The binder, a nanobody, covered one face of a K Homology domain-containing protein from Bacillota. On this face, two helices and their connecting loop lie beside an exposed strand edge, forming an isoleucine-rich patch bordered by charged side chains. All structures and binding changes described here were computed, and none was observed experimentally.

Target sequence: MEILDSMLSTIPASRGELSRYAPKILTMTINPDKIRDVIGPSGKQINKIIEDTGVKIDIEQDGTIFISSTEEDMNQKAKKKLLKIL

Starting nanobody: QVQLVESGGGSVQAGGSLRLSCAASGRTSSIFMMAWFRQAPGKERENVAVIVLAADTTYYAESVKGRFTISRDNAKNTVYLQMNSLKPEDTAVYYCAANLRFRSDKPREEAYAYWGQGTQVTVSS

Numbering runs sequentially along each chain, without an antibody scheme. Initially, the binder's CDR3 lay along the target's strand, with Phe102 and Ser104 hydrogen-bonding to its backbone and Arg101 and Asp105 forming salt bridges. CDR1 placed Phe32 on the isoleucine patch, while CDR2 met the first helix and the loop. Each mutant was compared with the template, meaning the best design up to that point.

## Mutant 1: A54I, T57V

Predicted binding after A54I and T57V, both in CDR2, was about unchanged. The binder's Ile54 kept alanine's contact with target Ile35 and added a backbone hydrogen bond to Arg36, while its Val57 reached target Ser42. The pose shifted, and CDR1 gained hydrogen bonds to target Gln61 as binder Ala55 and Tyr59 lost theirs. These changes may have cancelled, and the template stayed.

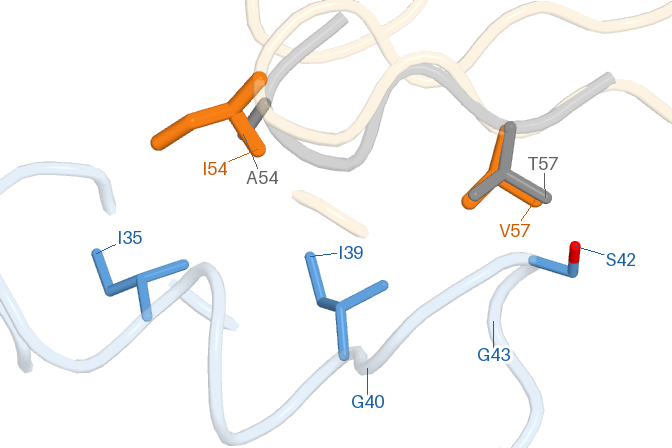
A54I and T57V near target Ile35, Ile39 and Ser42, with the old binder laid onto the new pose, old side chains gray, new ones orange and target residues blue. The close-ups each come from a single predicted structure, whose polar contacts are dashed; the description keeps to bonds found in a majority of the models.

## Mutant 2: S30N, F102I

Given S30N and F102I, predicted binding dropped sharply. The binder's Ser30 had only grazed target Gln61, whereas its Phe102 had rested against target Ile46 and Ile59. The mutant could not be placed reliably. Losing the broad aromatic ring is the likelier cause, although neither substitution was tried alone.

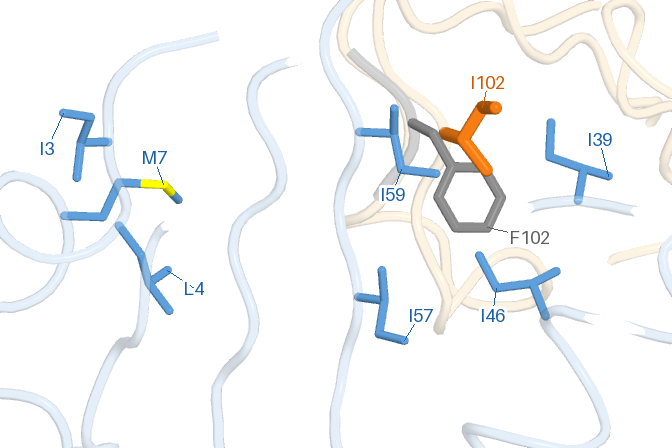
F102I beside target Ile39, Ile46, Ile57 and Ile59.

## Mutant 3: L100D, A113D

With L100D and A113D in CDR3, binding was expected to increase over the template. The binder's Asp100, like the leucine, only brushed target Glu60 and Gln61, and its position 113 made no lasting contact. The pose shifted, removing a hydrogen bond from binder Tyr59 to target Gly43. The contacts do not explain the gain, but both aspartates were carried forward.

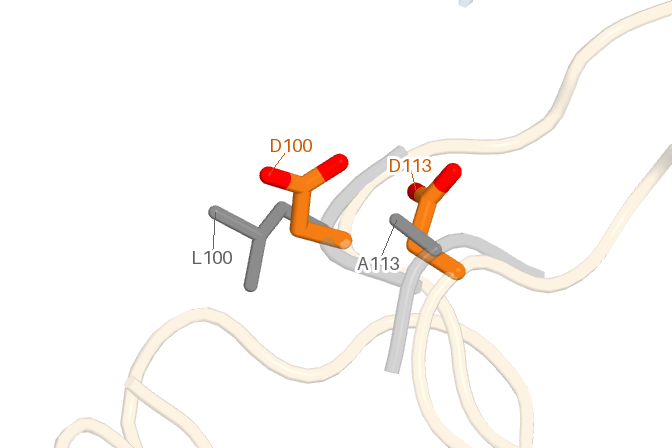
L100D and A113D, with no target residue close enough to be drawn.

## Mutant 4: T57W, R101F

T57W and R101F appeared to leave predicted affinity far lower. The binder's Thr57 had touched target Ser42, and its Arg101 had formed a salt bridge with target Glu60. No dependable complex emerged. Phenylalanine cannot replace that charge, and tryptophan may have crowded the target's loop.

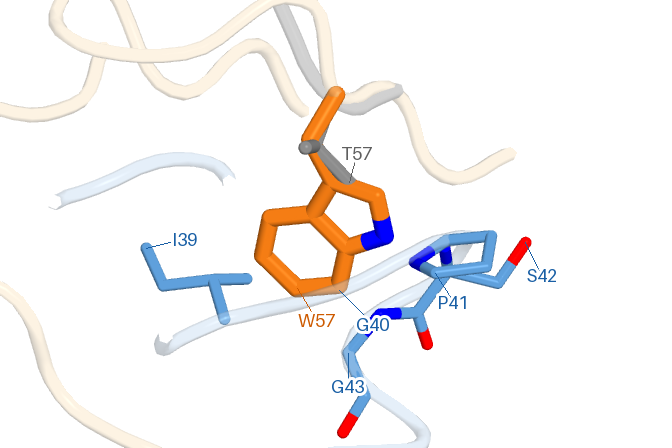
T57W near target Gly40, Pro41, Ser42 and Gly43, with the mutant laid onto the earlier pose.

## Mutant 5: T57V, F102Y, E109P

Modelled binding after T57V, F102Y and E109P improved. The binder's Val57 extended its contact from target Ser42 to Gly43. Its Tyr102 kept the contacts with target Ile46 and Ile59, including the backbone bond, and exchanged Ile57 for Ile39. Binder Pro109 stayed clear of the target, and Phe32 lost contacts as the pose shifted. Retaining a ring probably preserved the hydrophobic fit, though no substitution can be credited individually. All three entered the template.

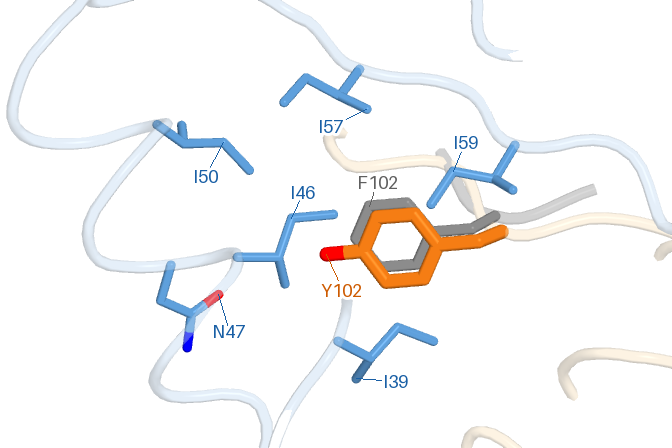
F102Y among target Ile39, Ile46, Ile50, Ile57 and Ile59.

## Mutant 6: V52Y, Y59G, R103H

Given V52Y, Y59G and R103H, computed binding fell steeply. The binder's Tyr52 still only skimmed target Ile39, its Gly59 lost light contacts with target Gly43 and Asn47, and its His103 remained against target Asp58. These small differences hardly explain the loss, although mostly neutral histidine should complement aspartate less well than arginine.

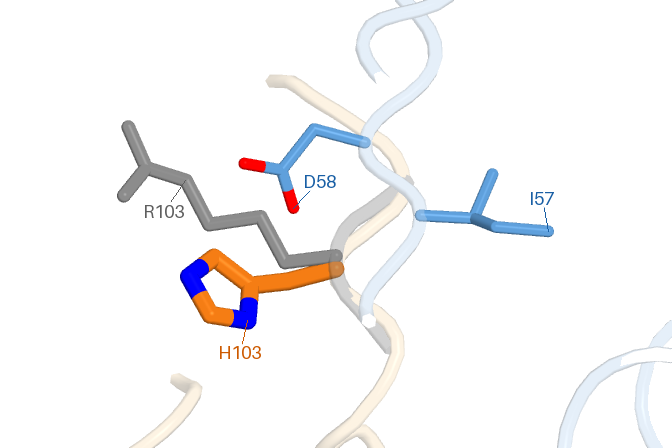
R103H beside target Ile57 and Asp58.

## Mutant 7: A54I

With A54I alone, binding was expected to exceed the template's. The binder's Ile54 retained the backbone hydrogen bond to target Arg36 and added contact with Ile35, while binder Ala55 lost touch with target Ile39. A larger hydrophobic side chain plausibly covered the helix better. A54I was kept, and its contrast with mutant 1 suggests that accompanying residues mattered.

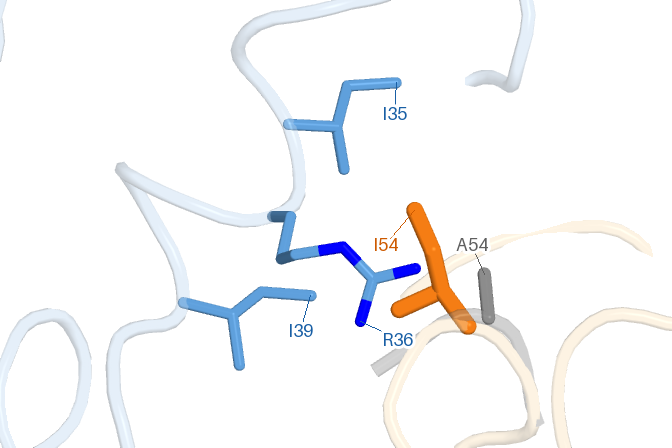
A54I beside target Ile35, Arg36 and Ile39.

## Mutant 8: A55Q, S104W

A55Q and S104W seemed to leave modelled affinity lower. The binder's Gln55, already near target Arg36 as alanine, gained hydrogen bonds to the backbone of Arg36 and Gly40. Its Ser104 had touched target Ile50 and bonded to Ile57 through both backbone and side chain. Trp104 instead met target Lys56 and Asp58, and the salt bridge from binder Asp105 to Lys56 disappeared. The bulky ring probably disturbed the strand pairing.

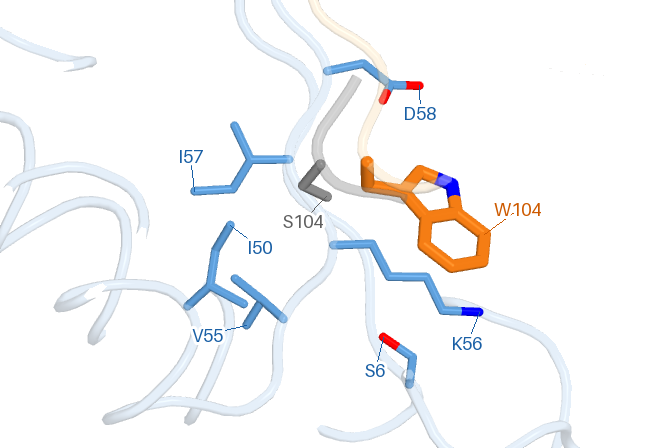
S104W near target Ile50, Lys56, Ile57 and Asp58.

## Mutant 9: V52I, P107G

Predicted binding after V52I and P107G improved. The binder's Ile52 touched target Ile39 as lightly as valine had, and its position 107 remained out of contact. Elsewhere, binder Phe32 gained target Ile35 and binder Val57 gained Gly43, while Tyr102 lost Ile39. Any benefit was probably indirect, perhaps through loop shape. Both substitutions were retained.

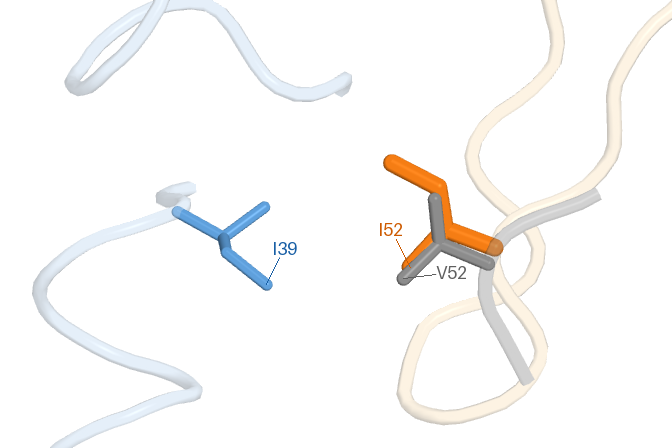
V52I beside target Ile39.

## Mutant 10: F32H, A55W

Given F32H and A55W, predicted binding dropped greatly. The binder's Phe32 had covered target Ile35, Ile39 and Gln61, but histidine merely grazed Ile39. Its Trp55 spread over target Arg36, Ile39, Gly40 and Pro41 and hydrogen-bonded to the backbone, where alanine had scarcely reached. These additions may have failed to offset a more polar ring on the hydrophobic patch.

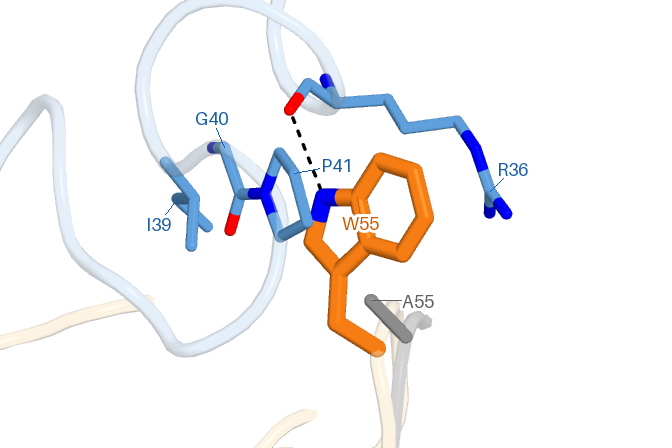
A55W against target Arg36, Ile39, Gly40 and Pro41.

## Mutant 11: V57A

With V57A, binding was expected to stay roughly level with the template. The binder's Ala57 kept target Ser42 but lost Gly43, while its Tyr59 gained target Asn47. Valine's extra bulk apparently mattered little here, and the template was unchanged.

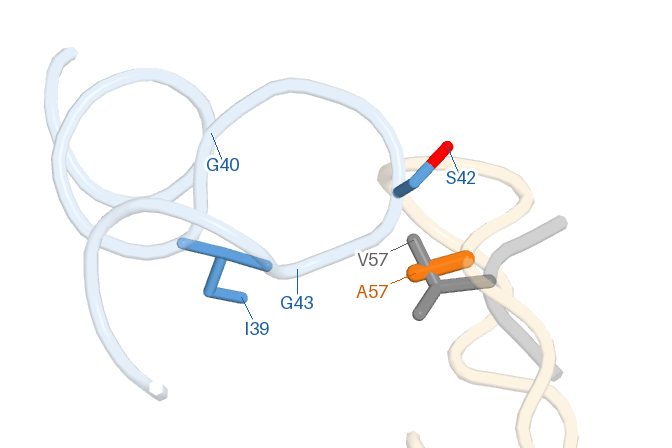
V57A near target Gly40, Ser42 and Gly43.

## Mutant 12: S30K, V57I, Y102K

S30K, V57I and Y102K appeared to leave computed affinity much lower. The binder's Ser30 had made a backbone bond to target Gln61, its Val57 had met the target's loop, and its Tyr102 had lain against target Ile46 and Ile59. The mutant's placement was uncertain. Burying lysine's charge among isoleucines is the most plausible problem.

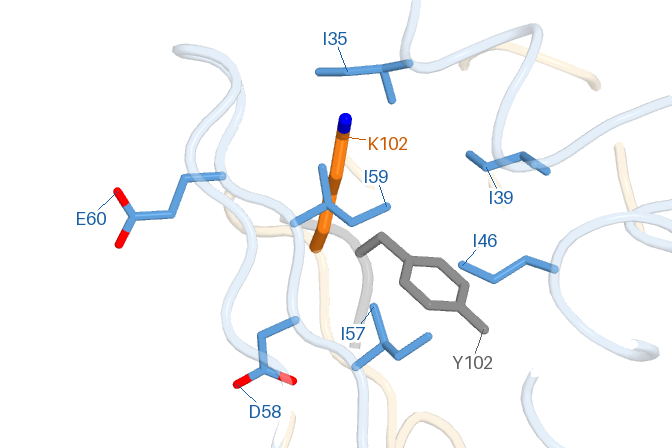
Y102K near target Ile39, Ile46, Ile57 and Ile59, with the mutant laid onto the earlier pose.

## Mutant 13: I54V, Y102S

Modelled binding after I54V and Y102S was greatly reduced, and no trustworthy arrangement was found. Valine could in principle preserve the backbone bond from binder position 54 to target Arg36. Serine, however, could hardly fill the tyrosine's space beside target Ile46 and Ile59, again suggesting a need for the ring.

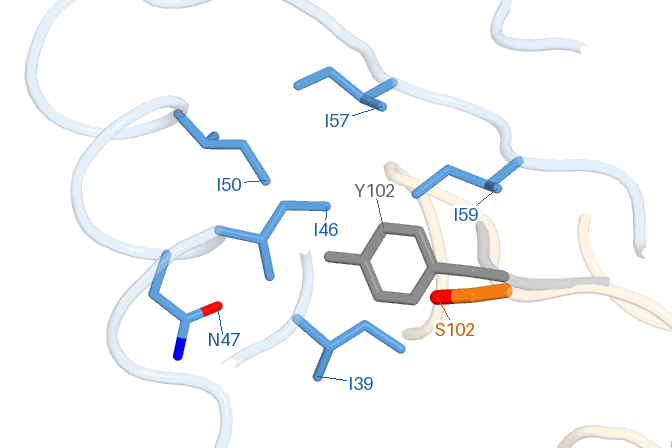
Y102S near target Ile39, Ile46 and Ile59, with the mutant laid onto the earlier pose.

## Mutant 14: F32S, I52L, S104Q

Given F32S, I52L and S104Q, predicted binding fell markedly. The binder's Ser32 lost target Ile35 and Ile39, although its Leu52 made firmer contact with Ile39. Its Gln104 still touched target Ile50 but lost serine's hydrogen bonds to Ile57. Weaker hydrophobic cover and broken strand pairing could both have contributed.

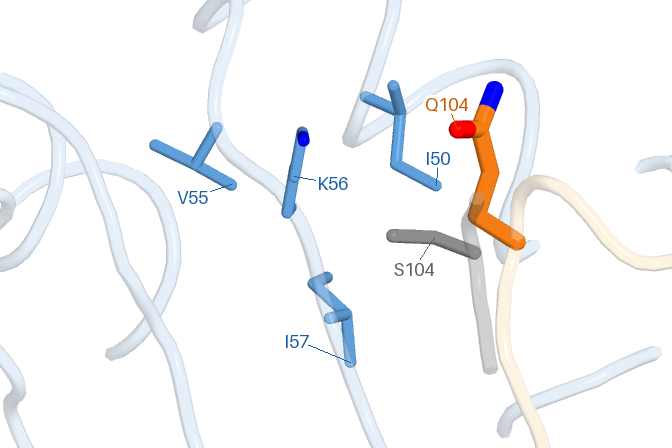
S104Q near target Ile50, Lys56 and Ile57.

## Mutant 15: I54Q, R101Q

With I54Q and R101Q, binding was expected to decrease far below the template's, and the complex could not be modelled with confidence. The binder's Ile54 had bonded to target Arg36 through its backbone, and its Arg101 had paired with target Glu60. As in mutant 4, removing that positive charge is a suspect, though glutamine may also suit the hydrophobic helix poorly.

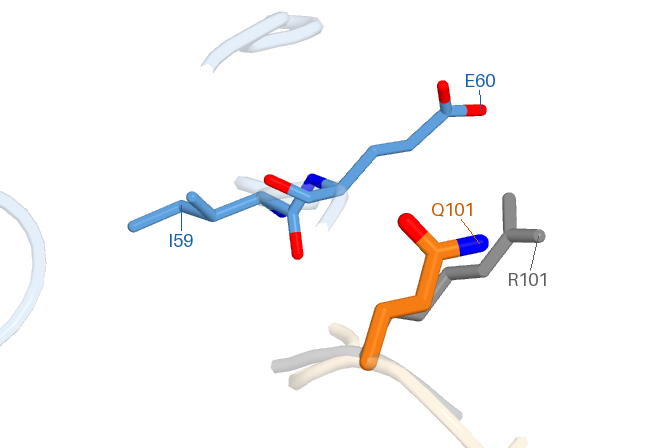
R101Q near target Ile59 and Glu60, with the mutant laid onto the earlier pose.

## Mutant 16: I52F, S104D

I52F and S104D seemed to leave predicted affinity far lower, with no reliable binding geometry. The binder's Ile52 had skimmed target Ile39, and its Ser104 had bonded to target Ile57. Aspartate would bring charge beside target Ile50 and could not donate serine's side-chain hydrogen bond. Phenylalanine may also have crowded CDR2.

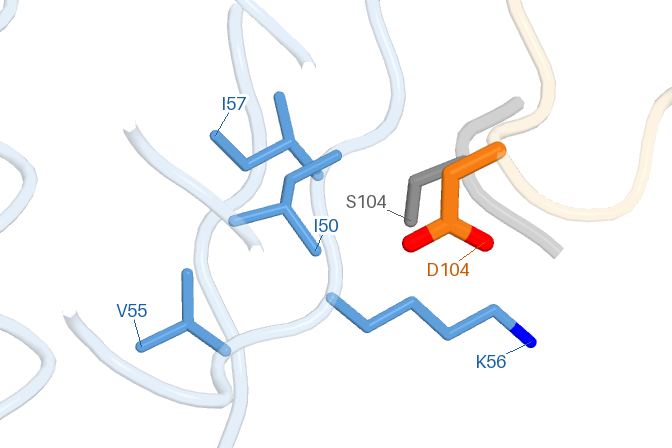
S104D near target Ile50, Lys56 and Ile57.

## What the target wants

The best design was mutant 9, predicted to bind far better than the start, with a confidently modelled interface. It carried V52I, A54I, T57V, L100D, F102Y, P107G, E109P and A113D.

Final nanobody: QVQLVESGGGSVQAGGSLRLSCAASGRTSSIFMMAWFRQAPGKERENVAVIILIADVTYYAESVKGRFTISRDNAKNTVYLQMNSLKPEDTAVYYCAANDRYRSDKGRPEAYDYWGQGTQVTVSS

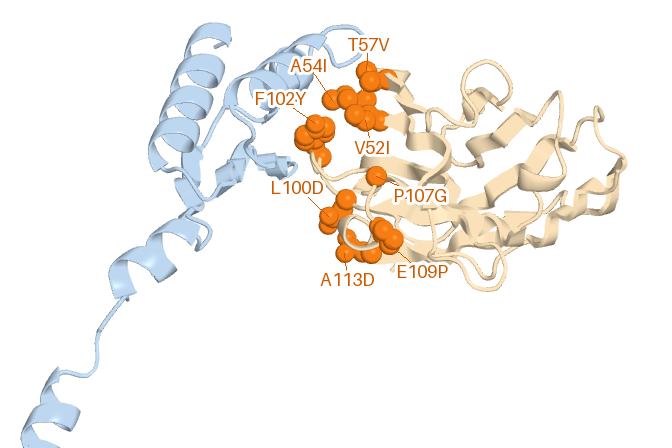
The final complex, with the target pale blue, the binder pale orange and side chains that differ from the start as orange spheres.

The predictions favored a CDR3 paired with the target's strand. This meant an aromatic ring at binder position 102, against target Ile46 and Ile59, and a small serine at 104, bonding to target Ile57. Around these, binder Arg101, Arg103 and Asp105 complemented target Glu60, Asp58 and Lys56, respectively. On the helical side, the predictions favored binder Phe32 over target Ile35 and Ile39, isoleucine at binder position 54, and a modest side chain such as valine or alanine at 57.

They disfavored mutants with non-aromatic residues at binder position 102, larger or charged residues at 104, polar residues at 32, or no arginine at 101 or 103. Extra contacts from position 55 did not rescue the mutants that carried them. Because these substitutions all came in combinations, each individual preference remains an inference.